# Varying an antibody Fv against phosphopantetheine adenylyltransferase

The surface our antibody covered, on phosphopantetheine adenylyltransferase from Micromonospora, was largely polar. It ran from a loop near the N-terminus, across strands bearing acidic side chains, to an arginine-bearing helix and the loop beyond it.

Here is the target: MVPVHGSLAVYPGTFDPFTPGHRDLVARARVMFDQIIVLLAVNADKRPTAEATARAVHVRDAMPAAWGNVEVDTWTGLTTAYCLRRGATVIVRGLRTAADLRHEYQLAAMNEQLGIQTVWLPSRPQLAATSSTVARAYRSAQSAR

And here is the starting Fv: VH: QVQLQESGPGLVKPSETLSLTCTVSGFSASNVAVHWVRQAPGKGLEWLGVILNNGLTYYNTPFTSRLTISVDTSKNQFSLKLSSVTAADTAVYYCARRKFTYLDHWGQGTLVTVSS VL: EIVLTQSPDFQSVTPKEKVTITCRASQSVNRYLHWYQQKPDQSPKLLIKHATRLESGIPSRFSGSGSGTDFTLTINSLEAEDAATYYCQQGYEVLATFGQGTKLEIK

This is the structural model for those sequences.
Amino acid sequence: MVPVHGSLAVYPGTFDPFTPGHRDLVARARVMFDQIIVLLAVNADKRPTAEATARAVHVRDAMPAAWGNVEVDTWTGLTTAYCLRRGATVIVRGLRTAADLRHEYQLAAMNEQLGIQTVWLPSRPQLAATSSTVARAYRSAQSAR
Amino acid sequence: QVQLQESGPGLVKPSETLSLTCTVSGFSASNVAVHWVRQAPGKGLEWLGVILNNGLTYYNTPFTSRLTISVDTSKNQFSLKLSSVTAADTAVYYCARRKFTYLDHWGQGTLVTVSS
Amino acid sequence: EIVLTQSPDFQSVTPKEKVTITCRASQSVNRYLHWYQQKPDQSPKLLIKHATRLESGIPSRFSGSGSGTDFTLTINSLEAEDAATYYCQQGYEVLATFGQGTKLEIK
């Protein structure tokens, strides 16, 4: 097996709810990085600490226990502040559309000034797993060629 | 098998520079953070600093002017240099690998004595 | 700087006793509190990570509890081989700190 990048990487999000798309992104990221923290963003003004802890447990339970290099944590504030506090050097983000890219680039450029890299993983459409409509569209596009 | 092993001179004269290496195996030096911790005879553990996988270093405040931690990824080696040593720097020096926020593997340590 | 204060500094214990060691942080470290065992003339060894999680290969008589500022390491039914010095370490900040240590000796 090719050694994974040994950085402590952070995957931030609200995860309310934690979806199969989020779980898929963690599944891909955890084979790229030796250590992944799934970081639940918490708005202190609106959410009690006990509720945030319960959500973190729920999010961890939505992922296989065998994923020993994945931890879940909660944080109030900027993801970069979390990274600096813990010595994490990579932020992993999902990229859904080209329209997101301008905003994501600006965030990543700011993070680089702090020594924090951004890695984007394209959000997978659910085409290969479950949707016959998407699968049919894909086959149709292949045939038109 | 993850292993770390410290090496360097056992004796250093006052005012000189203490230089140590930490040779690692079972993982790549380019991919992990490594901490340095020392322990004076009969005393507790004292954290010295860390080098992250992106090359950033953080040093314990009393050592910021004297301590340099570095890595040579081609040799799978970390280095510690502590300048202007005194007898107070006599200690066993450890390197340790960080995982998340804990130190999961430690070297065996090497004693450095600062004496005339 | 986050200061970790352990109690007791020293304890003389008999085999099969339950032993409790505490670590108090000067500010919250959430669950980022880790425990190490150091036997005489050996390097430290990780016992407990993230306050409560036993490291692989560590006997089940060891356990950890707490969060925030108050943490406890417990040895249920002490064995002679557990005579060692125990340290807590916070990983809440990249600037790590250690407690002063708790030495356990067998009576």

Numbering runs sequentially along each chain, and residues marked heavy or light belong to the antibody. All structures and outcomes were computed rather than measured, so please take every effect on binding as a prediction.

At the start, heavy CDR-H1 lay against target His5 to Ser7, CDR-H2 covered target Gly87 and Thr89, and CDR-H3 reached over the strands. The light chain met target Glu71, Asp73, Arg85 and Arg86. Each design was compared with the best so far, which I'll call the parent sequence.

## Heavy F100H

We begin in CDR-H3, where heavy F100H ranked better and became the parent sequence. The phenylalanine had rested against target Leu8, Gln35, Ile37, Asn69 and Glu71. Histidine instead hydrogen-bonded to target Asp34 through both side chain and backbone. Heavy Lys99 gained a salt bridge to that aspartate and light Tyr92 a hydrogen bond to target Asp73, while light Arg53 lost its salt bridge to target Glu71. A smaller, more polar ring may have suited this spot.

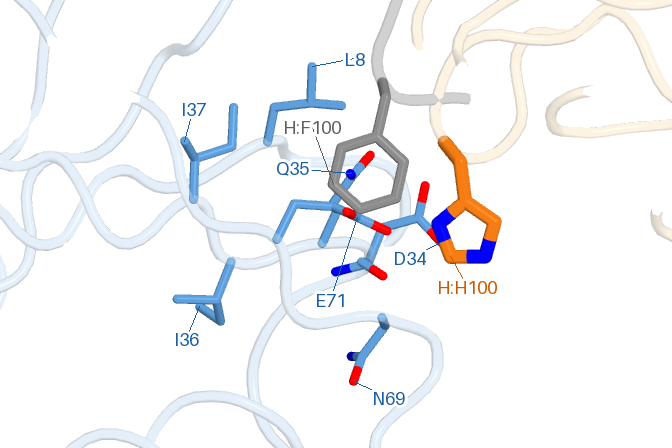
Heavy F100H is shown with the old side chain gray, the new one orange, and target residues including Asp34 and Gln35 blue. Each close-up shows one of several predicted models, with close polar atoms joined by dashes; a bond that most other predictions lack is treated as absent in the text.

## Heavy R98G

Two positions back, heavy R98G underperformed in silico and was dropped. Arginine had only grazed target Gly6, Leu8, Arg86 and Gly87, and glycine made no lasting contact. Heavy His100 also lost backbone-mediated bonds with target Asp34, so the arginine may have helped hold the loop's shape.

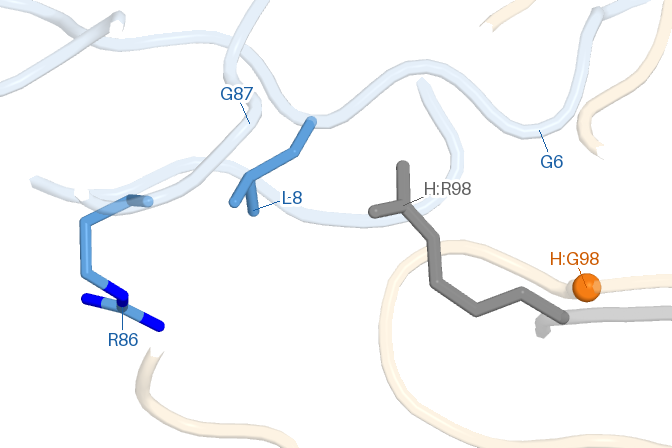
Heavy R98G appears beside target Gly6, Leu8, Arg86 and Gly87.

## Heavy H100G

With heavy H100G, the design was more likely to bind, by the model, and the mutation was carried forward. The ring's contacts with target Asp34 disappeared, but the bond from the antibody backbone survived. Heavy Lys99 now nestled against that aspartate, and light Val94 against target Arg86. Removing bulk probably let the neighbors settle closer.

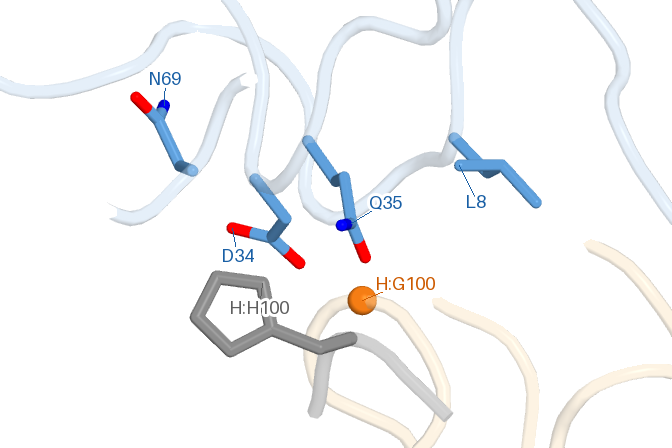
Heavy H100G is drawn with target Leu8, Asp34, Gln35 and Asn69.

## Heavy N31R

Over in CDR-H1, heavy N31R ranked about level with the parent sequence and was not kept. Arginine preserved the backbone-to-backbone hydrogen bond with target Gly6 and added contact with target His5, to no evident benefit.

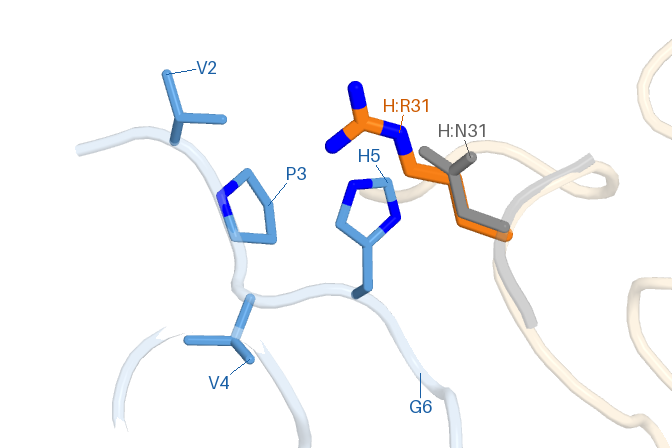
Heavy N31R is shown near target Val4, His5 and Gly6.

## Light Y92V

Light Y92V, in CDR-L3, ranked far worse, so tyrosine stayed. It had hydrogen-bonded to target Asp73 and lain against target Arg86. Valine retained only the backbone bond to that arginine, and heavy Asn31 lost its bond to target Gly6. A short, branched side chain presumably could replace neither the ring's broad face nor its hydroxyl.

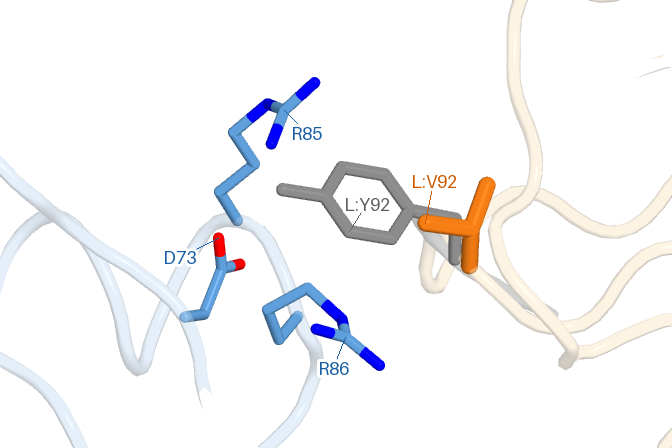
Light Y92V appears with target Asp73, Arg85 and Arg86.

## Light H50T

The ranking hardly moved with light H50T, and the parent sequence stood. This CDR-L2 histidine had hydrogen-bonded to target Gln35, whereas threonine merely brushed target Glu71. The bond apparently added little, as often happens when water can satisfy the same groups.

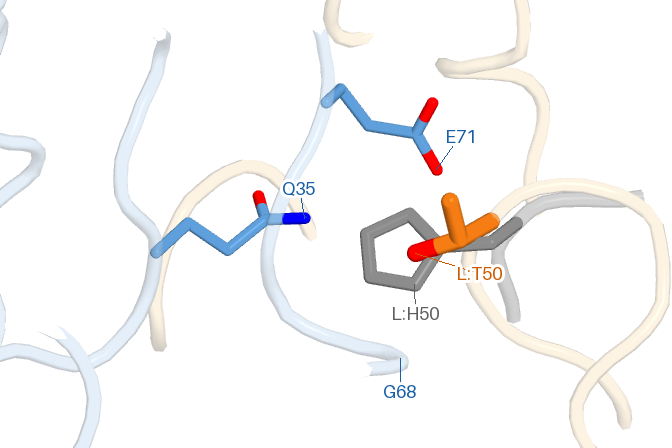
Light H50T is drawn beside target Gln35, Gly68 and Glu71.

## Heavy N31I

Heavy N31I performed about the same in silico and was set aside. The backbone bond to target Gly6 gave way to glancing contacts with target Val4, Gly6 and Ser7. Polar, charged and hydrophobic residues had now ranked alike here, suggesting an undemanding position.

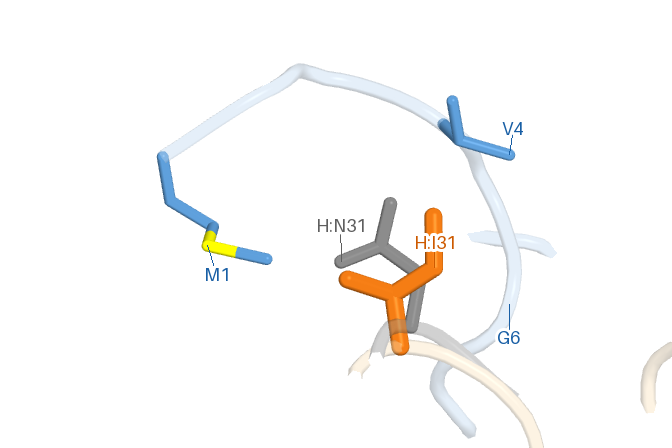
Heavy N31I is shown with target Met1, Val4 and Gly6.

## Heavy R98L

Back in CDR-H3, heavy R98L was far less likely to bind, by the model, and was discarded. In the parent sequence, arginine hydrogen-bonded to the backbone of target Gly87. Leucine's side chain cannot do that, but this design could not be placed reliably, so its contacts were unknown.

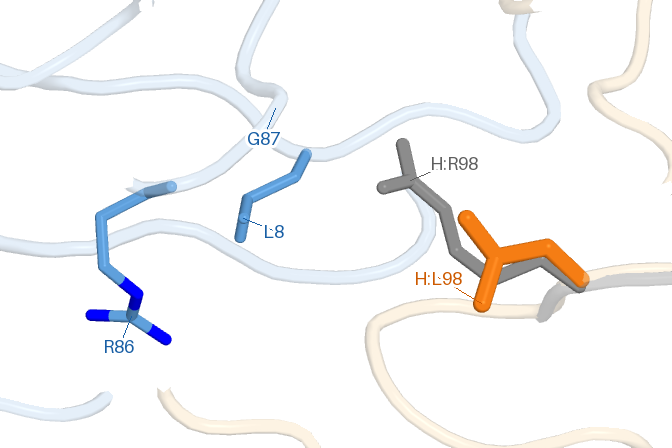
Heavy R98L is laid onto the parent's pose beside target Leu8, Arg86 and Gly87.

## Heavy R98N

What about a polar residue? Heavy R98N ranked far worse, and arginine remained. Asparagine can donate hydrogen bonds but may have been too short to reach target Gly87. With no trustworthy modeled complex, that was only an inference.

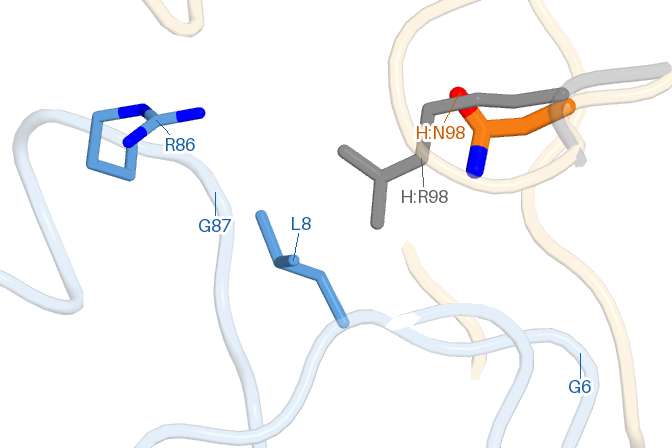
Heavy R98N is overlaid on the parent's pose near target Gly6, Leu8, Arg86 and Gly87.

## Heavy G100Y

Heavy G100Y underperformed the parent sequence in silico, so glycine stayed. Tyrosine kept the backbone bond to target Asp34 and added packing against that residue and target Gln35 and Asn69, while light Val94 lost its packing against target Arg86. As with phenylalanine, a large ring here seemed to cost more than its contacts returned.

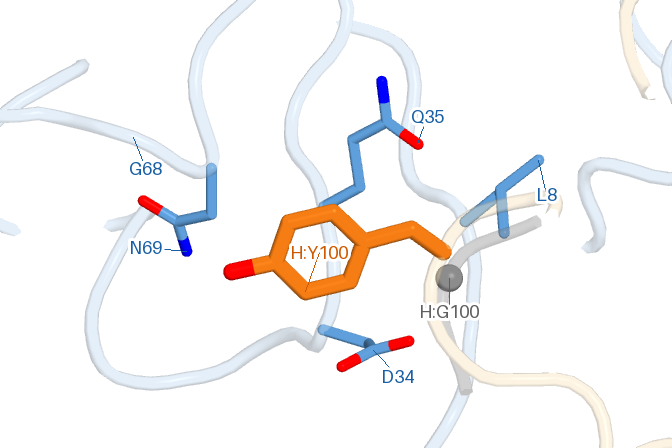
Heavy G100Y appears among target residues including Asp34, Gln35 and Asn69.

## Heavy R98Q

The design carrying heavy R98Q ranked worse and was dropped. Glutamine gave up the bond to target Gly87 and only skimmed target His5 and Gly6. Heavy Val32 picked up contact with target His5, but heavy Asn31, heavy Lys99 and light Val94 all lost interactions. The shorter, neutral side chain may have let the interface shift.

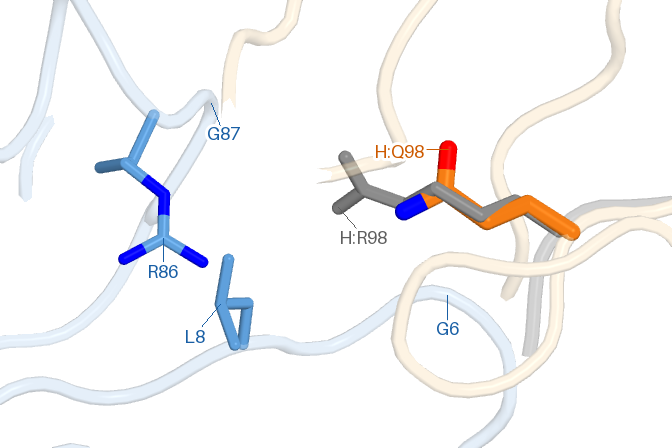
Heavy R98Q is drawn with target Gly6, Leu8, Arg86 and Gly87.

## Light Y32S

In CDR-L1, light Y32S outperformed the parent sequence in silico and replaced it. Tyrosine had leaned on target Gln35, Glu71 and Arg86, and serine hydrogen-bonded to the latter two. Light Asn30 gained bonds to target Glu71 and Asp73, and heavy Thr101 met target Leu8, although heavy Asn31 lost its bond to target Gly6. A compact hydroxyl side chain likely suited this charged patch and let its neighbors approach.

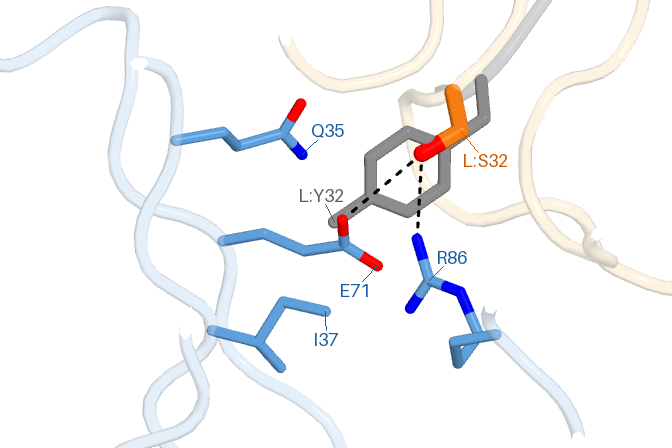
Light Y32S is shown beside target Gln35, Ile37, Glu71 and Arg86.

## Heavy N53Q

Heavy N53Q, in CDR-H2, was about as likely to bind, by the model, and was not adopted. Asparagine had touched and hydrogen-bonded to target Thr89. The longer glutamine bonded instead to the backbone of target Gly6, and the backbone of heavy Thr101 gained a bond to target Gln35. It looked like an even trade.

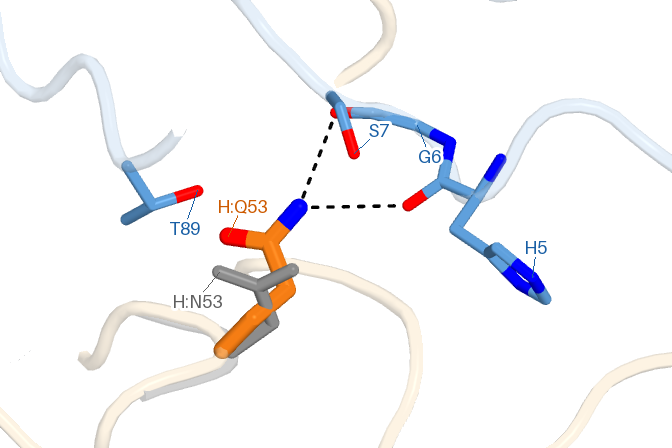
Heavy N53Q appears with target His5, Gly6, Ser7 and Thr89.

## Heavy R98H

Heavy R98H underperformed by a wide margin in silico, leaving the parent sequence unchanged. No dependable arrangement of the complex emerged to explain why. Histidine, shorter than arginine and mostly neutral, plausibly could not maintain the bond to target Gly87.

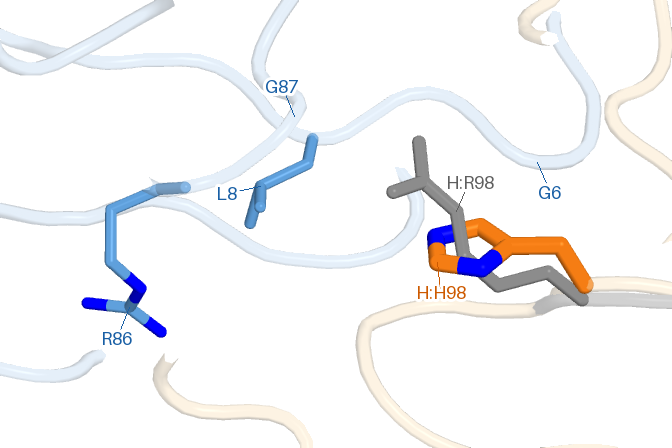
Heavy R98H is superimposed on the parent's pose near target Gly6, Leu8, Arg86 and Gly87.

## Heavy F100G with light Y32S

The best design overall combined heavy F100G, reached through histidine, with light Y32S. It ranked far better than the start, and its interface was predicted with confidence.

Here is its sequence: VH: QVQLQESGPGLVKPSETLSLTCTVSGFSASNVAVHWVRQAPGKGLEWLGVILNNGLTYYNTPFTSRLTISVDTSKNQFSLKLSSVTAADTAVYYCARRKGTYLDHWGQGTLVTVSS VL: EIVLTQSPDFQSVTPKEKVTITCRASQSVNRSLHWYQQKPDQSPKLLIKHATRLESGIPSRFSGSGSGTDFTLTINSLEAEDAATYYCQQGYEVLATFGQGTKLEIK

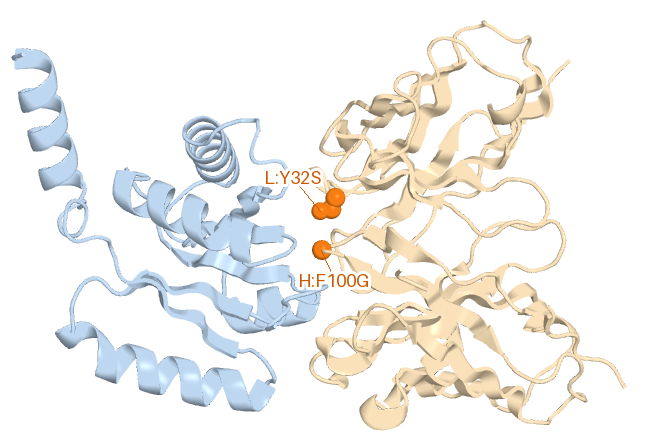
The whole complex shows the target pale blue, the antibody pale orange, and heavy F100G and light Y32S as orange spheres.

So what did this target want? The predictions favored a hold on the end of its helix and the following loop. That meant arginine at heavy 98, reaching the backbone of target Gly87, and tyrosine at light 92, spanning target Asp73 and Arg86. Around them, heavy Leu52 and Asn54 covered target Thr89, while light Glu93 and Val94 engaged target Arg85, though these positions were never varied.

Over the strands, the predictions favored small residues: glycine at heavy 100 and a hydrogen-bonding serine at light 32. Heavy 31, heavy 53 and light 50 tolerated the mutations tried. By the model, the things to avoid were replacing heavy Arg98, trimming light Tyr92, and placing bulky rings at heavy 100 or light 32.